A binder for this site has to cover oily side chains while also satisfying the charges and exposed backbone around them. The target is a META domain-containing protein from Deinococcus, possibly just one domain of it, and the site pairs a long loop with an acid-rich helix. The binder is a helical miniprotein of 68 residues. Every structure and every effect on binding described here is computed, and none is measured.

Target sequence: MLTLLAALSLLPGPVWSLTRITPAGRESFTLGPRLTPPSLTLSRLALPTGTLGVTGTTGCSPLKGRVTVRGAAVRFTVLNAGTTERCPDHALGLREDFLRLLSGATRSEVRDQTLILSGAAGELVFTRRSAGPRGP

Starting binder: MSELEELEKEIENYEFDLDSGDYKKYAEFFRKLLRRGMTLKKLKKRFGDDEAYFFYRFLEREERKRRR

This is the structural model for those sequences.
Amino acid sequence: MLTLLAALSLLPGPVWSLTRITPAGRESFTLGPRLTPPSLTLSRLALPTGTLGVTGTTGCSPLKGRVTVRGAAVRFTVLNAGTTERCPDHALGLREDFLRLLSGATRSEVRDQTLILSGAAGELVFTRRSAGPRGP
Amino acid sequence: MSELEELEKEIENYEFDLDSGDYKKYAEFFRKLLRRGMTLKKLKKRFGDDEAYFFYRFLEREERKRRR
């Protein structure tokens, strides 16, 4: 039984696509079809207990990192976020905010289809990606 | 007519085209509206979250460059 559960835990985790961003002290923004959403996938690695691998996108550049998880407490470490040379001007602000809020996140909350990361820099709300396209 | 009514008339038929690459003109228009009393919340409602977020952040990044 543990072997079966361990094999299931090695499956790729869901893709979490950003749907709303709220920088601290600012308006909340729900991402629509004109901004490519940043996204995260969390995976188990051969790492200390409570550490997960992070892969994804900033919306216009690849993202790799780690997250340590203890209950609702989290700490992201971005190892590589790529360069901005291929980012269109309309994506730069979102990339900056996403990386800042992700690196500043200290709390997590997971509901069936929703991941919320929050900290002093603001709040990121992700939706679990389904088989269909992300709509407005 | 009030200043706000003039601003609302001005935005009534204004459309953004993010694919055109004419971001500076649209950003300058957005800045004008904010300077003349339009709120970011109202601009989100009129133009949508993507457009409002993009131009607001574009303007902040432009101002950061000038102040350095």

At the start, the binder's fourth helix makes most of the contacts, spanning the target's loop (R26 to L35) and helix (D89 to D97). Its third helix also meets the loop, and its second touches the target's helix. Each variant mutates the binder and is compared with the best design so far.

The first variant, R61->Q, comes out behind in the prediction. On the fourth helix, R61 lies against the target's L92 and forms a salt bridge with E96. Glutamine, shorter and neutral, only grazes E96, so the lost reach and charge probably both matter.

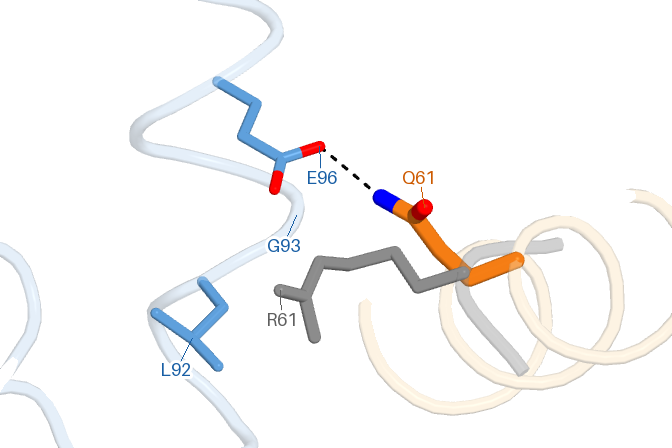
R61->Q beside the target's L92, G93 and E96, with the old side chain in gray, the new one in orange and target residues in blue. Here and below, any dashes link polar atoms that lie close in one sampled model; some don't hold up in repeat predictions, and the text doesn't count them.

L40->F, on the third helix, makes the design less likely to bind, by the model. Leucine rests on the target's E27 and F29, whereas the variant cannot be placed reliably. Phenylalanine is just as oily, but its rigid ring may not fit the space.

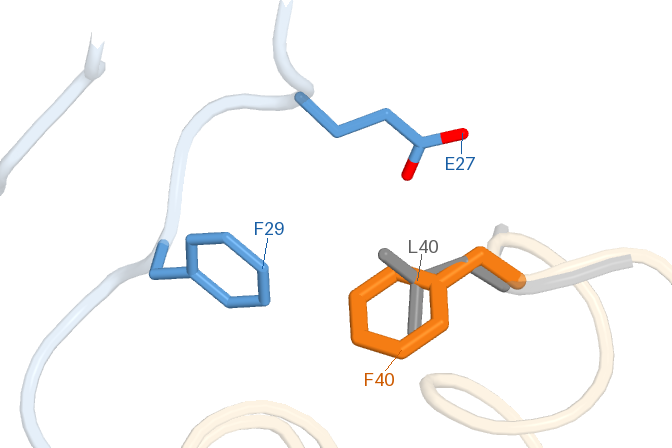
L40->F near the target's E27 and F29.

Combining D49->H with R61->N puts the design far behind in the prediction. D49, on the fourth helix, touches the target's F29 and hydrogen-bonds to the backbone of T30, while R61 pairs with E96. Both charges disappear and no dependable pose emerges, so the blame cannot be divided.

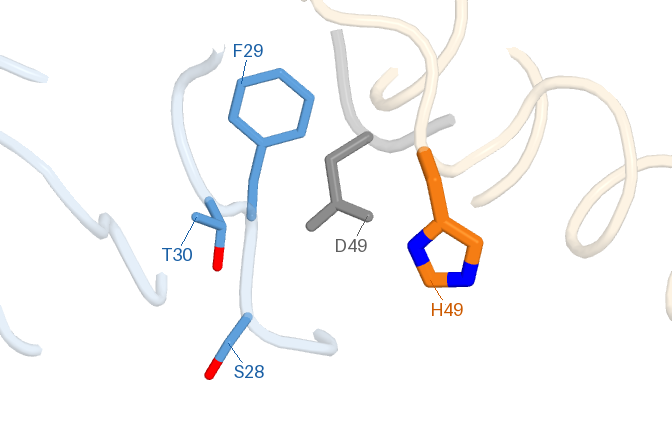
D49->H near the target's S28, F29 and T30.

With Y53->V, the model finds binding much less likely. This fourth-helix tyrosine bridges the two halves of the site, its ring against the target's F29 and L94 and its hydroxyl bonded to D97. The variant's pose is uncertain, but valine is presumably too short for either job, and it also suits helices poorly.

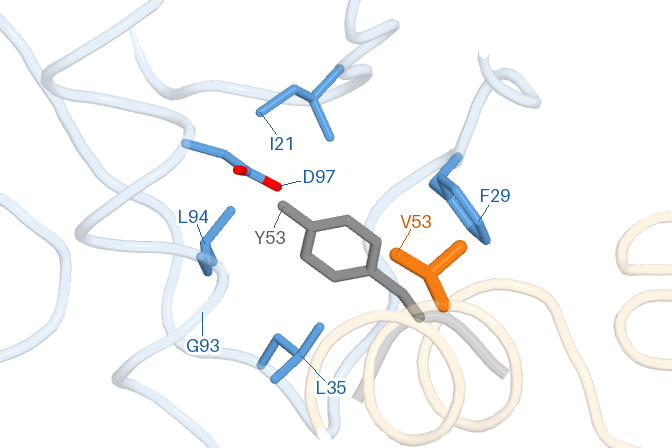
Y53->V laid onto the earlier design's pose, among the target's I21, F29, L35, L94 and D97.

Y23->F together with E51->D comes out ahead in the prediction. On the second helix, F23 still lies against the target's D89 and H90 but gives up tyrosine's hydrogen bond to H90. On the fourth, the shorter D51 keeps the salt bridge to the target's R34. Elsewhere, the binder's L18 reaches H90 and its K24 pairs with D89, while its D50 loses a backbone bond to R34. The fit may have shifted favorably, though neither mutation can be credited alone. Both are carried forward in the best design so far.

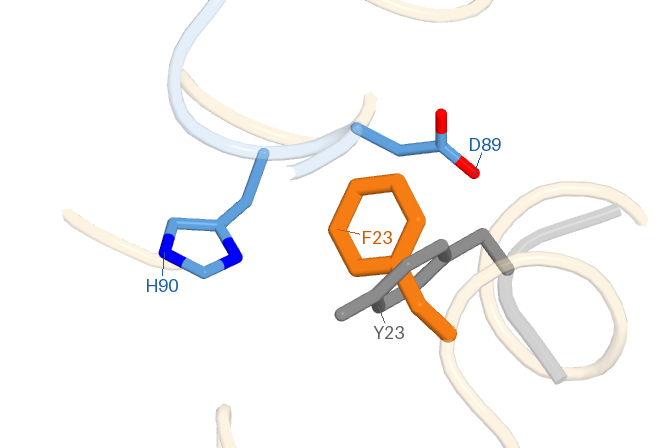
Y23->F beside the target's D89 and H90.

D50->E leaves the prediction essentially level. Either acid at this fourth-helix position touches the target's L31 and hydrogen-bonds to the backbone of G32, so the extra length seems to be tolerated. D50 stays.

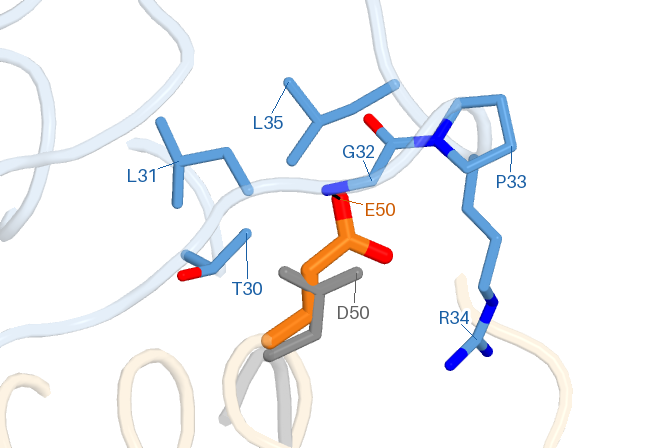
D50->E along the target's loop from T30 to L35.

The pair E12->S and Y14->I is less likely to bind, by the model. Position 12 lies in the first helix and position 14 in the following loop. Neither holds a steady contact with the target before or after, so the contacts offer no explanation.

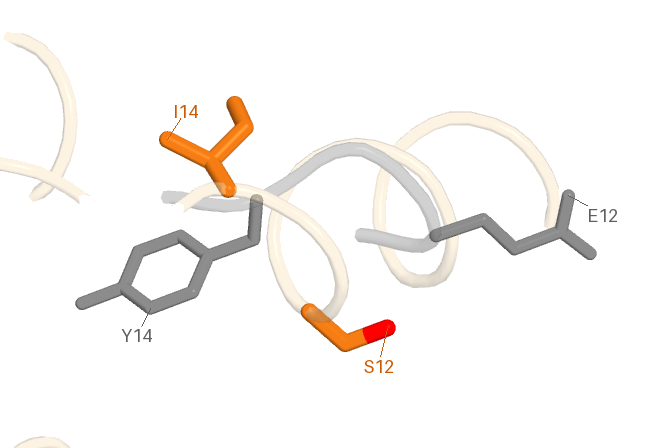
E12->S and Y14->I, with the old binder laid onto the new pose and no target residue close enough to draw.

E12->S alone also falls behind in the prediction, so the loss does not require the mutation at 14. Again there is no steady target contact. Serine favors helices less than glutamate does, and may unsettle the binder's own fold.

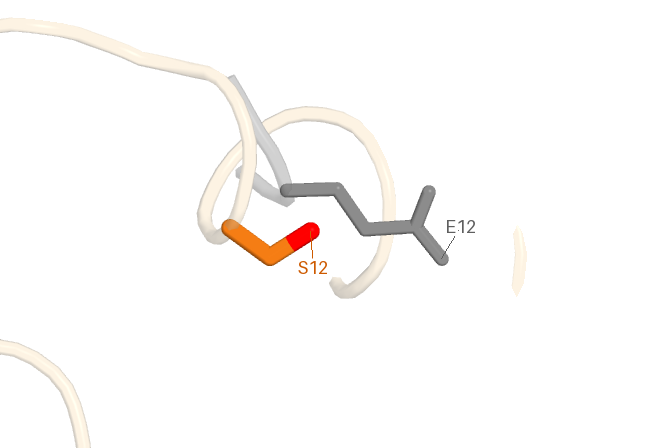
E12->S, with no target residue close enough to draw.

R61->F is far less likely to bind, by the model. Arginine's contact with the target's L92 and its salt bridge to E96 vanish, and the ring finds no lasting partner. The binder's F23 also loses touch with the target's H90. An oily group is apparently no substitute for the charge.

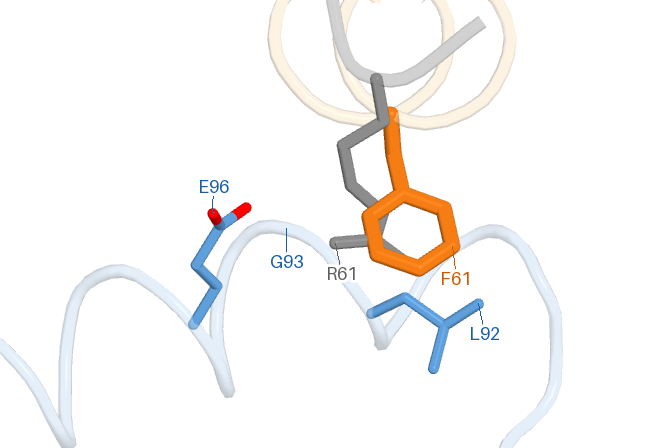
R61->F near the target's L92, G93 and E96.

For F16->L with D50->E, the prediction barely moves. Residue 16, in a binder loop, bonds to the target's R34 through its backbone, which leucine does equally well. E50 keeps the bond to G32 and adds a salt bridge to R34, while the binder's L40 slips off the target's F29. Neither mutation is kept.

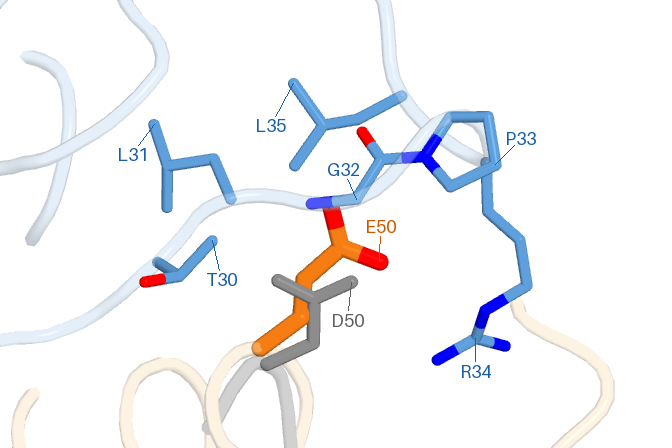
D50->E beside the target's L31, G32 and R34.

R61->Y lands far behind in the prediction. Tyrosine's hydroxyl could in principle bond to the target's E96, yet the residue holds neither E96 nor L92. Every replacement tried here removes the positive charge, which suggests that the salt bridge is what this position needs.

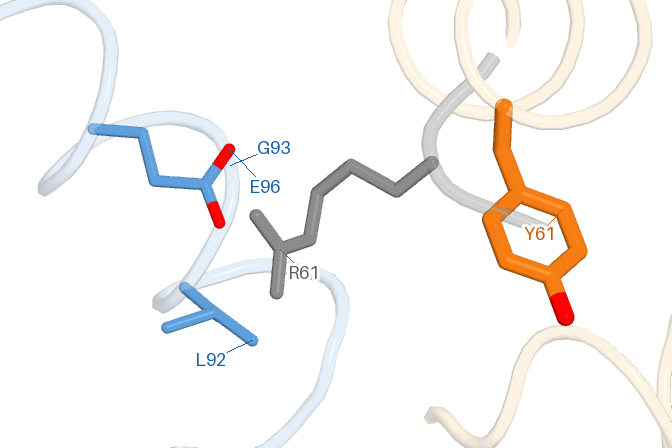
R61->Y near the target's L92, G93 and E96.

By the model, K41->W makes binding less likely. The third-helix lysine lies against the target's E27, which tryptophan only brushes. Even without a salt bridge, a flexible, positive side chain probably suits this acidic neighbor better than a bulky ring.

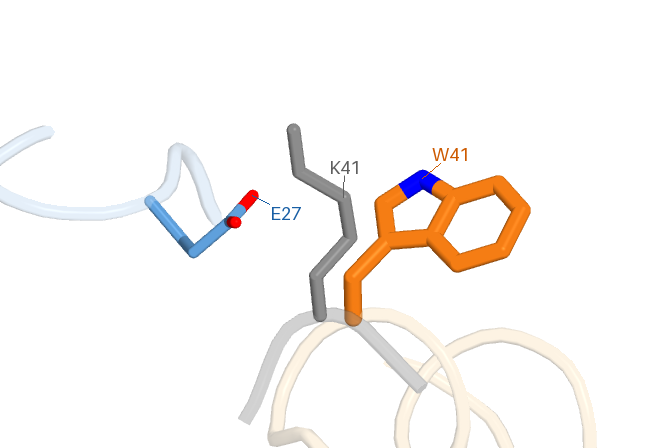
K41->W beside the target's E27.

Y56->H with F58->K, both on the fourth helix, comes out behind in the prediction. H56 hydrogen-bonds to the target's R26, which tyrosine hardly reached, and K58 forms a salt bridge with D89, where phenylalanine simply rested. However, the binder's K24 loses its own bridge to D89, and its F23 leaves H90. New polar contacts can come at the expense of existing ones.

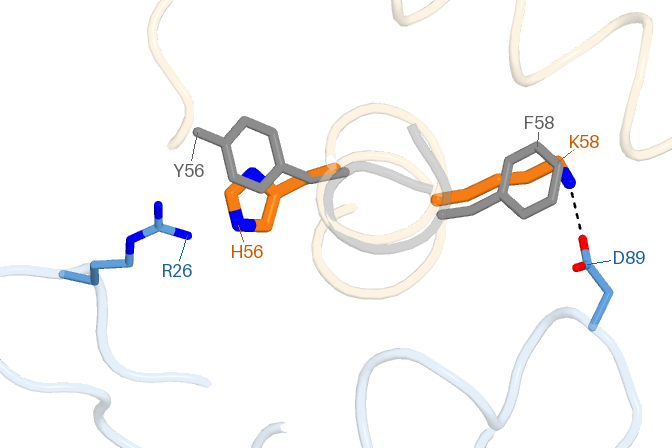
F58->K and Y56->H with the target's D89 and R26.

The model rates F23->E with K41->H much less likely to bind. F23 covered the target's D89 and H90, and K41 touched E27; the variant has no trustworthy pose. Glutamate may be repelled by D89, and histidine is mostly neutral beside E27, but their effects cannot be separated.

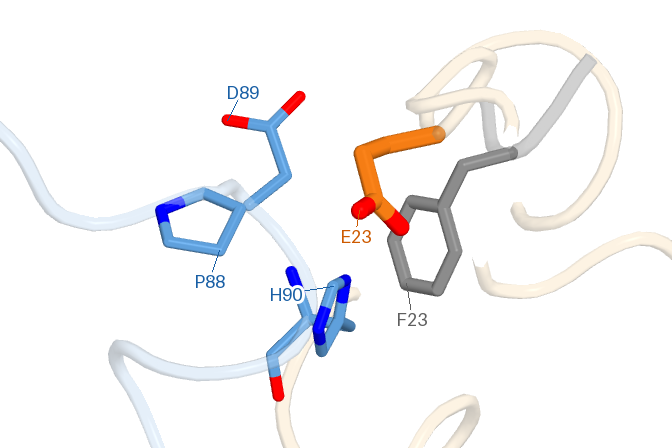
F23->E laid onto the earlier design's pose, near the target's P88, D89 and H90.

R57->Y plus F58->N drops far behind in the prediction. On the fourth helix, R57 lies over the target's G93 and forms salt bridges with E96 and D97, while F58 rests on D89. No reliable pose remains. Tyrosine ends any repulsion between R57 and the target's nearby R26 but cannot replace those bridges, and asparagine may add to the loss.

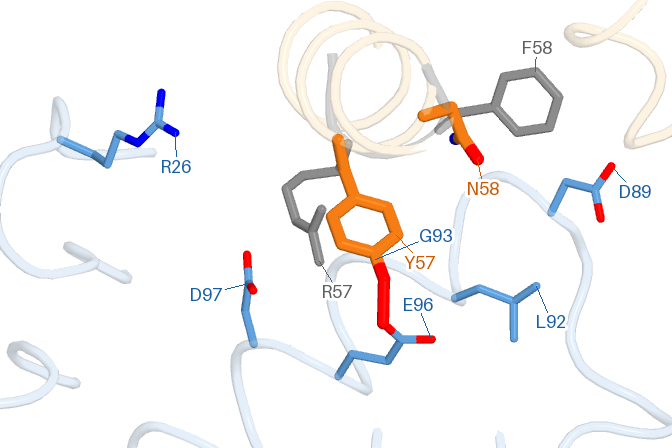
R57->Y and F58->N near the target's R26, D89, G93, E96 and D97.

With L18->I and D50->P, the design is less likely to bind, by the model. In the binder's loop, I18 keeps leucine's contact with the target's H90 but loses R34. Proline cannot make aspartate's bond to the backbone of G32, and only skims the target's loop. Either loss could matter, and a new contact between the binder's F54 and the target's L94 does not compensate.

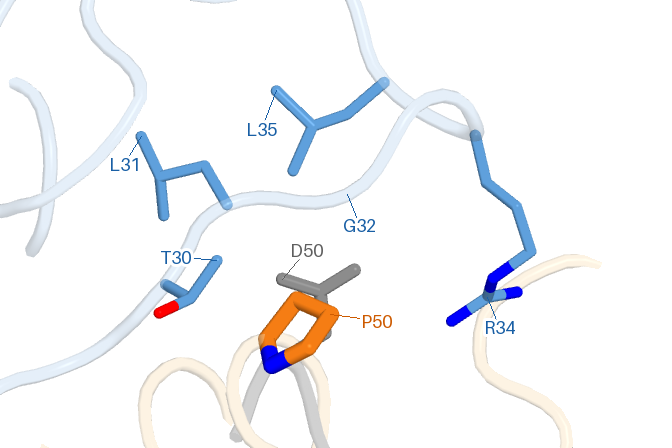
D50->P beside the target's T30, G32 and L35.

D51->Y with F58->N trails by a wide margin in the prediction. The mutations remove the acid paired with the target's R34 and the ring against D89, and the pose becomes uncertain. Both variants containing F58->N fare badly, but it is never tested alone.

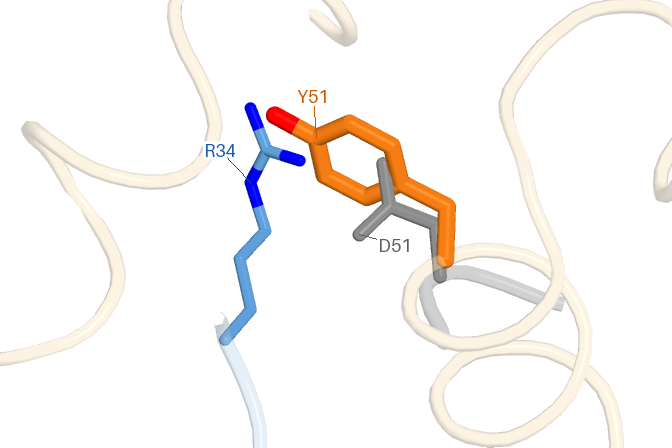
D51->Y near the target's R34.

D49->E comes out far ahead in the prediction and becomes the best design so far. Glutamate keeps the hydrogen bond to the backbone of the target's T30, though it no longer touches F29. The binder's D50 regains its contacts with the target's L35 and the backbone of R34, D51 settles against R34, and the bridge from K24 to D89 is lost. The longer acid may let the fourth helix sit more comfortably along the loop. Similar D50 contacts appear in losing variants, however, so they alone do not explain the gain.

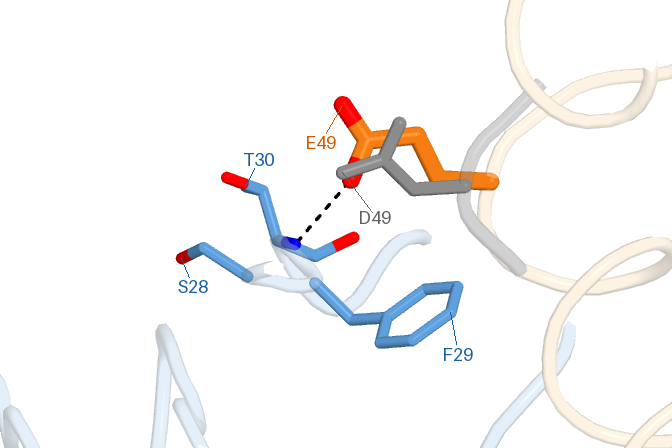
D49->E beside the target's S28, F29 and T30.

The best design overall carries Y23->F, D49->E and E51->D. By the model, it is far more likely to bind than the start, and its interface is placed with confidence.

Final binder: MSELEELEKEIENYEFDLDSGDFKKYAEFFRKLLRRGMTLKKLKKRFGEDDAYFFYRFLEREERKRRR

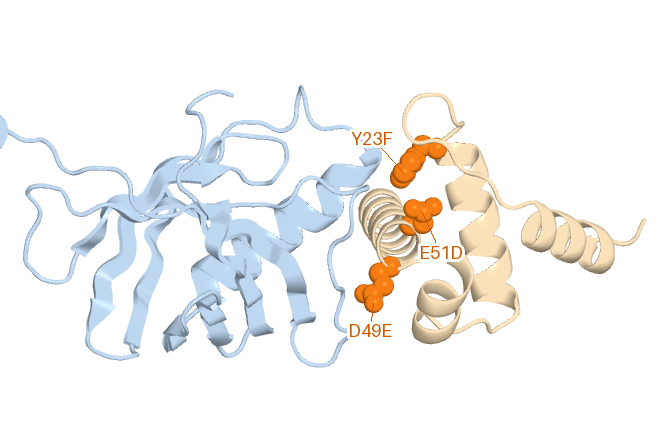
The final complex, with the target in pale blue, the binder in pale orange and the side chains that differ from the start as orange spheres.

For this target, the predictions favor a binder that meets the loop with acids and the helix with bases. That means glutamate at 49 for the backbone of the target's T30, either acid at 50 for G32, and an acid at 51 for R34. Facing the target's E96 and D97 are the binder's arginines, with direct evidence for R61, evidence from a paired mutation for R57, and R64 untested. Between these charged regions, the model favors tyrosine at 53, covering the target's F29 and L94 while bonding to D97. The best design also keeps phenylalanines at 23 and 58 against the target's D89, and leucine at 40 and lysine at 41 against E27.

The predictions discourage bulky rings at 40, 41 and 61, a small side chain at 53, and serine at 12, even though it lies away from the interface. The gains come from modest changes that preserve each side chain's character, while an added salt bridge or hydrogen bond does not guarantee a better prediction.